Designing a helical minibinder against a bacterial mobilisation domain protein

The binding site on this target, a mobilisation domain-containing protein from Hyphomicrobiales, is a largely helical surface where leucines, valines and alanines lie among charged and amide side chains. A binder has to cover the nonpolar patches without burying the neighbouring polar groups and leaving them unpartnered. All structures here are computed, and every effect on binding is estimated from those models rather than measured.

Target sequence: MRSEVVRVRLQPEERQALAALCGESRTASDVIRLLFREQAGLPLPVGPAEADALRGTNEELRRIGINLNQAVRAMNEGRVGYEPHLDAALRKLANGVFRLRADVDLMLRISRKERKGSGHGA

Starting binder, 67 residues: DIDISELIGSPFAYLGAKLAKTKKGKKKIEELEKQVKKLEKKYGDLEGFKEAKKRLEILAELVKLNS

The predicted pose of the binder on its target:
């Protein structure tokens, strides 16, 4: 649901660049919203094929998280010398991977919501 | 070094392309790469770390190729 309208005047070169980004299949509104969401770090809607690709990506990110947790456990079990600063760094890497996976999950949720509520794409 | 065959058909192909389009996305990958390099000298032999490193490097390379 959209509750606000913002109006922007474009210079000729900006209008030409926007038209190129739209190509034959996207509206200016769609392109502008995507660009704003991407730059602002907001979730992006994706199509069904892209959603399938992101689900595969999510599985790989999950495996990375599992592998990093196994590395932490091996260190804590004494298979490699325990160093608190390195333990913290390894957990920080795992958290970075987890946050990236959360971003992908959100893209997938937004995509399902967009398809249900969208009568605009036709 | 990453073999071209590991990039072709990678499940990271789409995500790599999306992350390459913004400074924020590229920065996330650079931060992960830095953490991997920091840890590699000490934990490079742990099997779980080796598997994680391999996959993260594929993602990072895909981001670079699409930049």

The binder meets the site with three helices and adjoining loops. From its first helix, F12, Y14 and L15 cover a region around target L54, T57 and L61. From the second, L32, V36 and L39 gather at target L93, and from the third, A52, R55 and L56 lie against target I64 and L68. Every replacement is in the binder, and each variant is made from and compared with the best design so far, initially this starting design.

1. The variant K42M+E51I+R55L is predicted to bind more weakly. In the starting design, binder K42 and R55 form salt bridges with target E83 and E60, while E51 rests against target N67. Nonpolar side chains cannot make those bridges, which may account for the loss. The variant has no reliable modelled position on the target, so its own contacts are unknown.

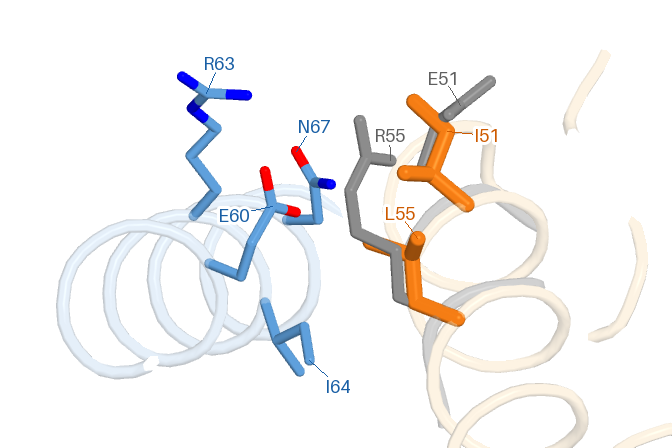
R55L and E51I are overlaid on the earlier pose near target E60, R63, I64 and N67, with old side chains gray, new ones orange and target residues blue, as in all the close-ups. Dashes in these pictures mark polar contacts in a single prediction; the text follows the consensus of the predictions, so the two can differ.

2. L32K+Q35N+K42R is a far poorer predicted binder. Binder L32 lies on target L93 and G96, and Q35 also touches L93. Arginine keeps the charge at 42, but lysine at 32 brings a charge to a nonpolar patch. That is a plausible cause, though the three effects cannot be separated and the complex is uncertain.

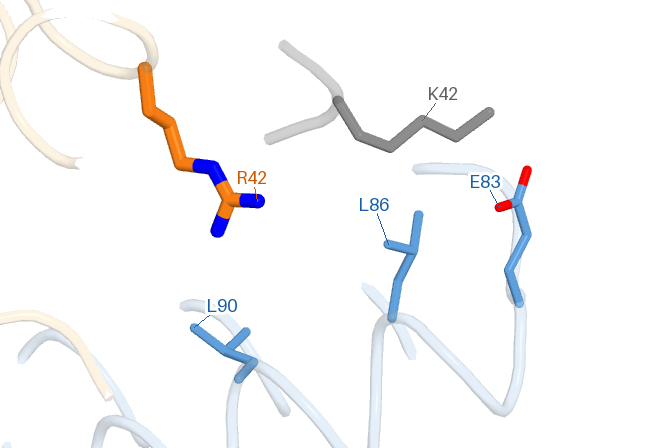
K42R is superimposed on the earlier pose beside target E83, L86 and L90.

3. K18S+L46M+R55N is predicted to weaken binding. Binder K18 only grazes target L44, whereas the loop residue L46 sits against target A71 and V80. Methionine keeps that position nonpolar, but asparagine at 55 gives up the charge that pairs with target E60. Without a dependable model, no single replacement can be blamed.

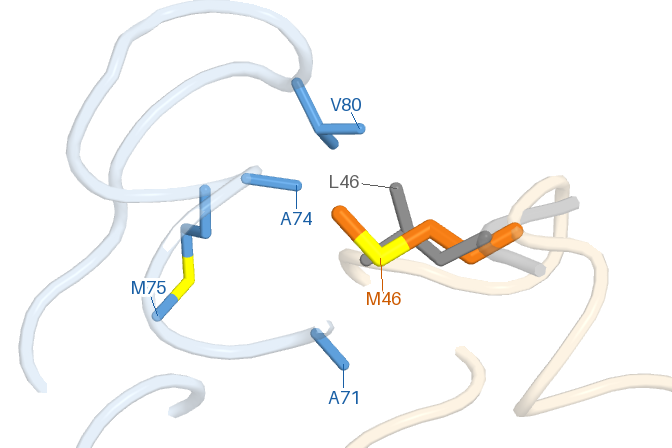
L46M is shown on the earlier pose with target A71, A74, M75 and V80.

4. On its own, L32N is predicted to weaken binding. Asparagine is close to leucine in size, but its amide needs hydrogen bonds that the side chain of target L93 cannot offer. Although the variant cannot be placed with confidence, the result suggests that the nonpolar contact made by binder L32 matters.

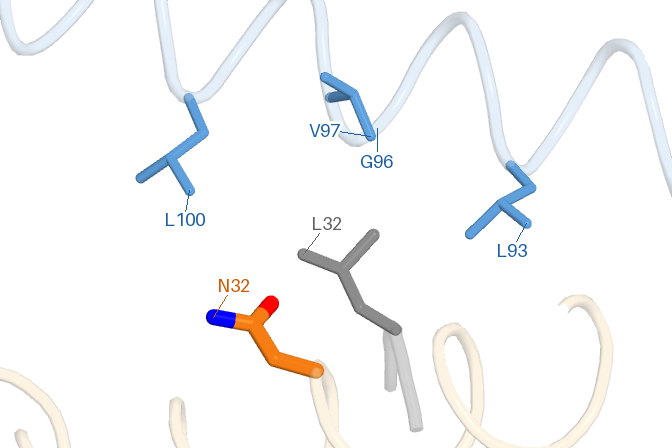
L32N is overlaid on the earlier pose among target L93, G96, V97 and L100.

5. P11G gives a poorer predicted binder. Binder P11, just before the first helix, lies against target E60 and makes a backbone hydrogen bond to T57. Glycine removes the ring and frees the backbone, so it may lose both packing and the geometry behind that bond. The new arrangement is unresolved.

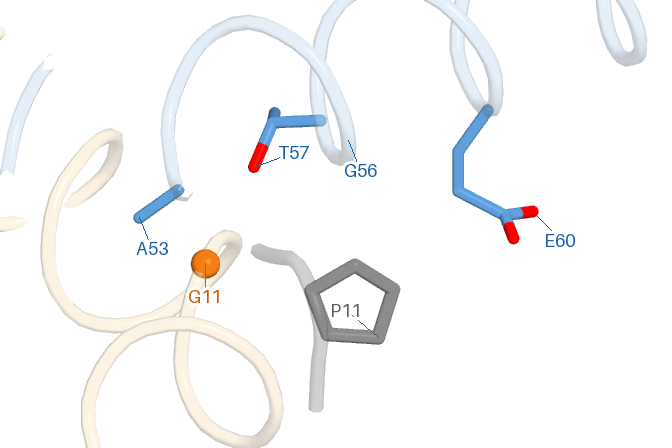
P11G is shown with target A53, G56, T57 and E60.

6. With F12H+K42I+Y43M, the design is predicted to bind more weakly. Binder F12 covers target T57, E60 and L61, and Y43 covers target M75, V80 and L86. Histidine offers a smaller, more polar ring, methionine has none, and isoleucine at 42 cannot pair with target E83. Any of these could contribute, and no trustworthy complex distinguishes them.

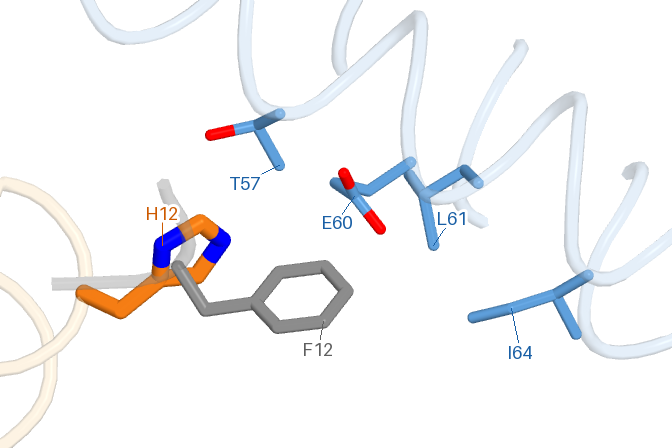
F12H is placed on the earlier pose next to target T57, E60, L61 and I64.

7. The single replacement G48F is predicted to weaken binding. Binder G48, in the third helix, makes only marginal contact with target N67, L68 and Q70. A large, rigid ring may fit this space badly, although the model is too uncertain to establish a clash. The result says little about other side chains here.

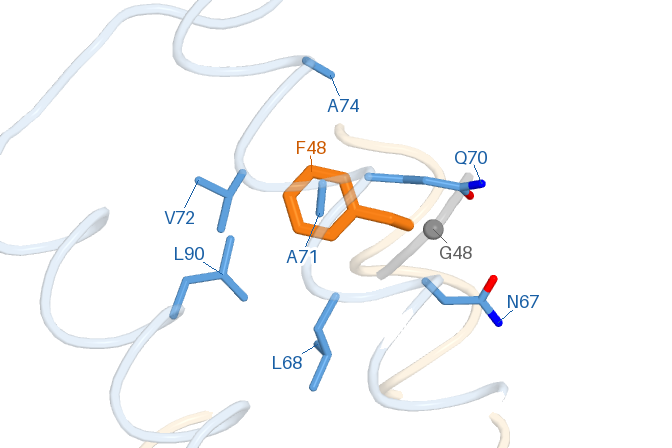
G48F is superimposed on the earlier pose near target N67, L68, Q70 and A71.

8. Y43L+L46Y+F49D is a poorer predicted binder. These replacements reshape the binder surface facing target A71, M75 and V80, and put a carboxylate where F49 lightly brushes target L68, L90 and L93. A charge among those leucines is probably costly, but the variant has no well-defined pose in which to check this.

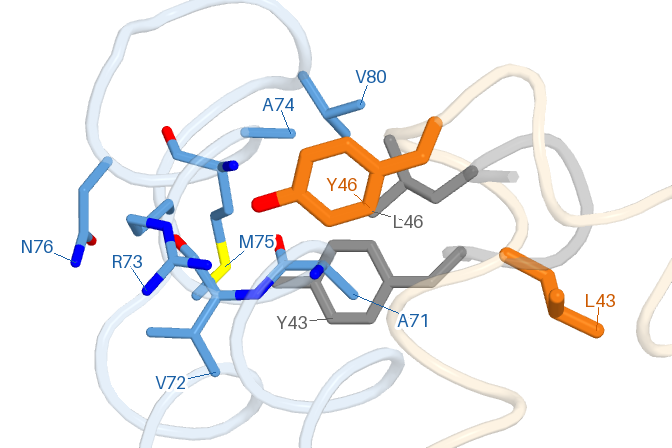
Y43L and L46Y are overlaid on the earlier pose around target A71, A74, M75 and V80.

9. The combination K21Y+L32I+L39Y is predicted to bind more weakly. Binder K21 hardly reaches target E38, but L32 and L39 both meet target L93, with L39 also touching A89 and L90. Isoleucine branches closer to the backbone and tyrosine is bulkier, so either might spoil the fit. The new contacts remain undetermined.

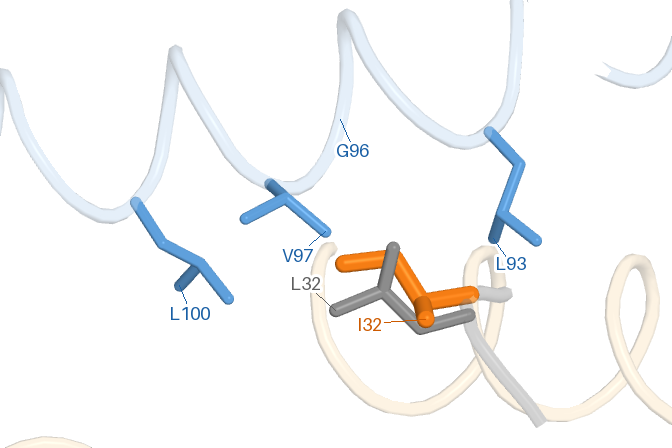
L32I is shown among target L93, G96, V97 and L100.

10. K21R+K24E+L59F is predicted to weaken binding. All three positions are peripheral: binder K21 grazes target E38, L59 grazes target L100, and K24 has no consistent partner. The variant finds no convincing pose, and the old contacts do not explain why.

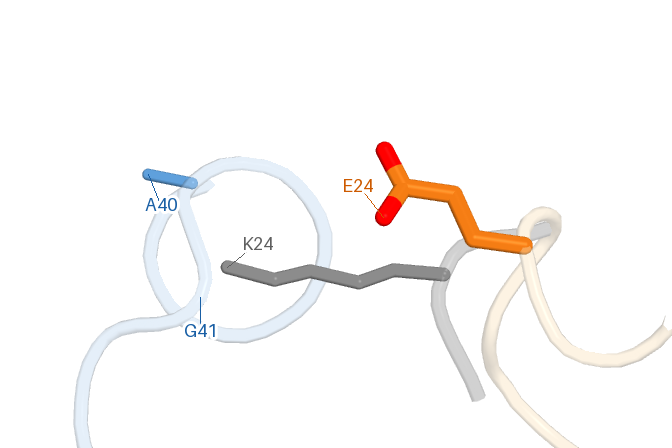
K24E is placed on the earlier pose with target A40 and G41.

11. For T22S+Q35R+G48V, the prediction is weaker binding. Binder T22 has no stable contact, Q35 lies against target L93, and G48 sits loosely beside target N67 and Q70. Arginine at 35 might be repelled by nearby target K92, but the complex is uncertain and none of the replacements is tested separately.

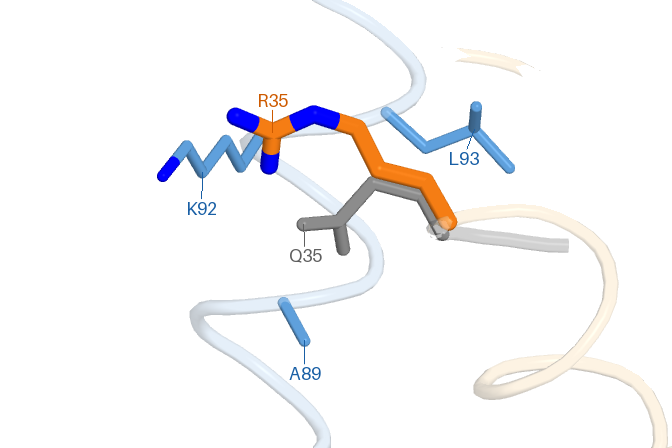
Q35R is overlaid on the earlier pose beside target A89, K92 and L93.

12. P11V is predicted to bind more weakly, again without a reliable pose. Valine supplies a nonpolar side chain of about proline's size but does not lock the backbone. Taken with P11G, this suggests that proline's particular shape and restraint help the binder loop meet target T57 and E60.

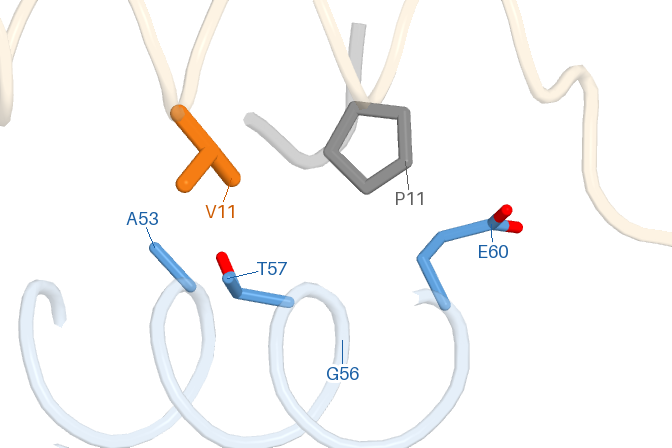
P11V is superimposed on the earlier pose with target A53, G56, T57 and E60.

13. F49N alone gives a far poorer predicted binder. Binder F49 touches target N67, L68, A71, L90 and L93 only lightly, so its direct contacts hardly explain so large a loss. The ring may exclude water from this mostly nonpolar region or support the binder's own helices. Neither idea can be confirmed from the poorly defined complex.

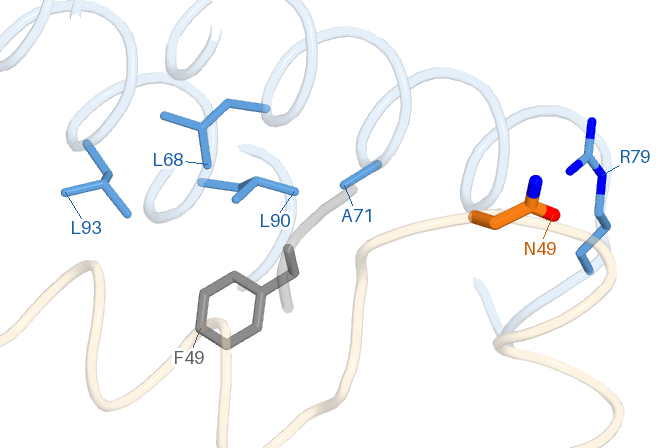
F49N is shown on the earlier pose near target L68, A71, L90 and L93.

14. Y14N+E51D+A52V is predicted to weaken binding. Binder Y14 spreads over target V46, E50, A53 and L54, an area asparagine is too small to cover. Aspartate shortens the reach toward target N67, and valine adds bulk where A52 meets target L68. With no secure pose, each remains only a possible cause.

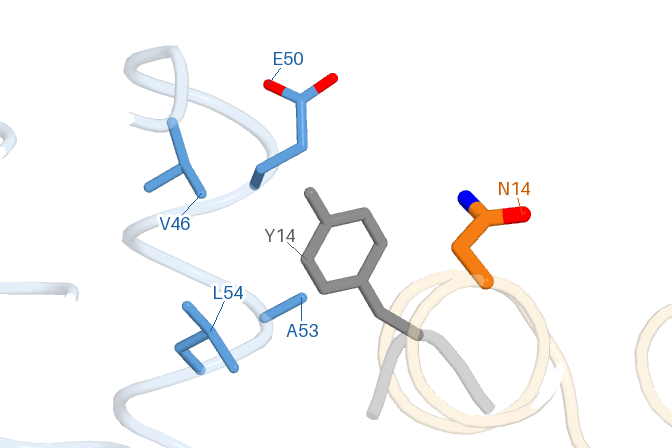
Y14N is overlaid on the earlier pose beside target V46, E50, A53 and L54.

15. By itself, K21I makes a poorer predicted binder, and its placement on the target is doubtful. The faint contact between binder K21 and target E38 offers little explanation. Isoleucine removes a possible charge attraction, but the charge-preserving K21R also appeared in a weaker predicted binder. The starting design remains the best design so far.

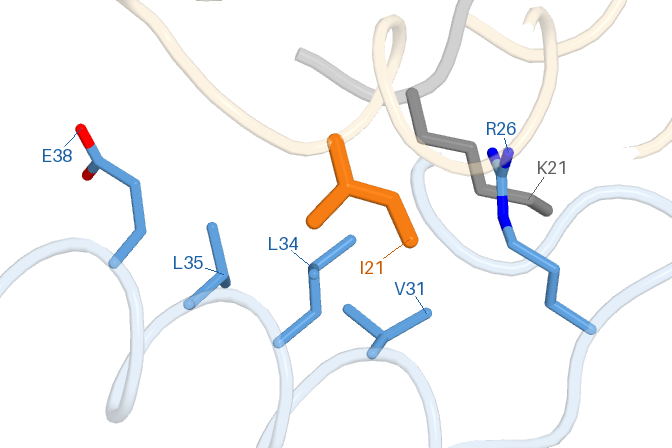
K21I is shown with target R26, V31, L34, L35 and E38.

16. K18I+K28Y+G48K is predicted to bind far more tightly. Binder I18 rests on target M107, where lysine only brushed L44. At 28, the salt bridge to target D103 gives way to a tyrosine that lies over G96 and L100 and hydrogen bonds to the G96 backbone. Glycine has no side chain, so it leaves room for a ring to approach the target helix. Binder K48 reaches target N67 and Q70.

Elsewhere, binder E51 gains a hydrogen bond to target N67, Q35 meets target K92, and L39 gains target L86 while losing L93. Broader packing probably outweighs the lost salt bridge, but the credit belongs to the set, and all three replacements are carried forward.

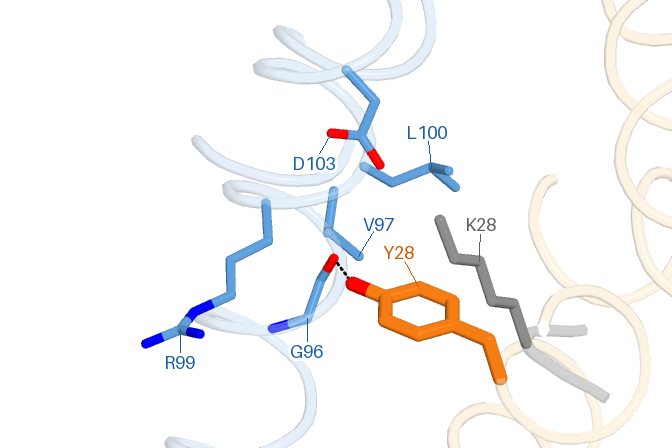
K28Y is shown with target G96, V97, R99, L100 and D103.

17. Adding L15Y is predicted to strengthen binding. Binder Y15 keeps leucine's contacts with target T57, L100 and V104, extends to L54 and M107, and hydrogen bonds to D103. Tyrosine seems suited to a nonpolar patch with an acidic rim: its ring supplies packing, and its hydroxyl serves the aspartate that K28 once paired with. Binder P11 also gains target G56, and K24 and Y28 gain target E24, while binder L19 and K38 lose target L100 and A89, respectively. The replacement is kept.

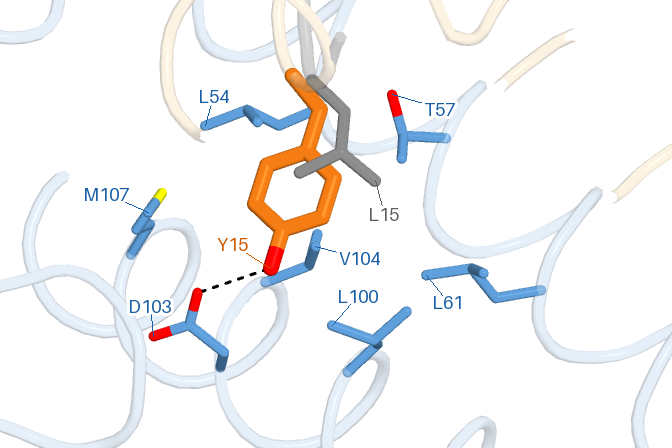
L15Y is shown among target L54, T57, L100, D103, V104 and M107.

18. Y15F+Y43L+E51D is predicted to bind far more weakly than the best design so far. Phenylalanine lacks the hydroxyl that bonds to target D103, leucine cannot make Y43's hydrogen bond to the backbone of target G81, and aspartate may fall short of target N67. Losing these bonds together could explain the drop, but their separate worth is unknown and the variant has no credible pose. None of the replacements is kept.

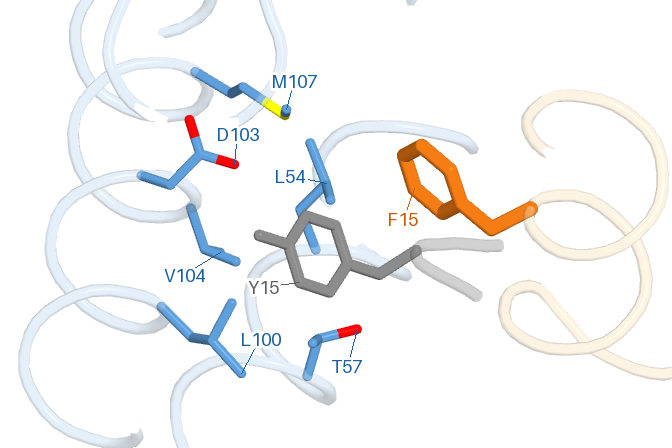
Y15F is superimposed on the earlier pose with target L54, T57, L100, D103, V104 and M107.

19. K42Y+Y43V+K48V is a better predicted binder, and all three replacements are kept. Binder Y42 retains target L86 but gives up the contact with G81 and the salt bridge to E83. V43 meets target L90, abandoning tyrosine's contacts with M75, V80 and L86 and its bond to G81. V48 keeps target N67 and Q70 and adds A71. Binder F49 now settles against target L68 and L90, L39 trades target L86 for L93, and Q35 loses its packing against L93.

Closer nonpolar packing may repay the lost polar contacts. Valine at 48 also appeared in a weaker predicted binder, variant 11, so its value may depend on the accompanying residues.

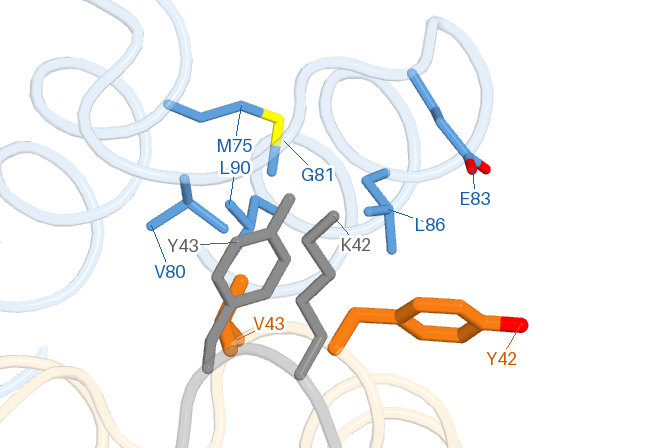
Y43V and K42Y are shown with target M75, V80, G81, E83, L86 and L90.

The best design overall is variant 19, which differs from the start by L15Y+K18I+K28Y+K42Y+Y43V+G48V. It is predicted to bind far more tightly than the starting design, and its interface is modelled with confidence.

Final sequence: DIDISELIGSPFAYYGAILAKTKKGKKYIEELEKQVKKLEKYVGDLEVFKEAKKRLEILAELVKLNS

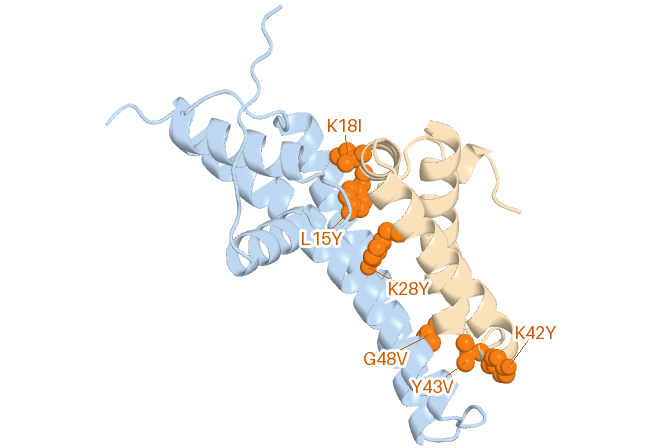
The whole final complex has the target in pale blue, the binder in pale orange and the side chains that differ from the start as orange spheres.

The predictions favor a binder that covers this target's nonpolar surface broadly and places hydrogen bonds at its edges. Around the first helix, they favor proline at binder position 11 against target T57 and E60, aromatic rings at 12 and 14, and a nonpolar side chain at 18 against target M107. Tyrosine at 15, which spans target L54, L100 and V104 and bonds to D103, is the only replacement with a predicted gain on its own. Tyrosine also appears to suit 28, over target G96.

In the middle of the site, the models favor nonpolar binder residues: L32, V36, L39 and L56 around target L93, and F49 between target L68 and L90. Y42, V43 and V48 are supported as a group, alongside L46 on target A71 and V80. Binder E51 and R55 retain polar partners in target N67 and E60, although neither is tested alone, while the original salt bridges from 28 and 42 are dispensable in the combinations kept.

The predictions argue against polar replacements at 32 and especially 49, glycine or valine at 11, and, in the starting design, phenylalanine at 48 or isoleucine at 21. Even a position with little direct contact, such as 49, can weigh heavily on predicted binding.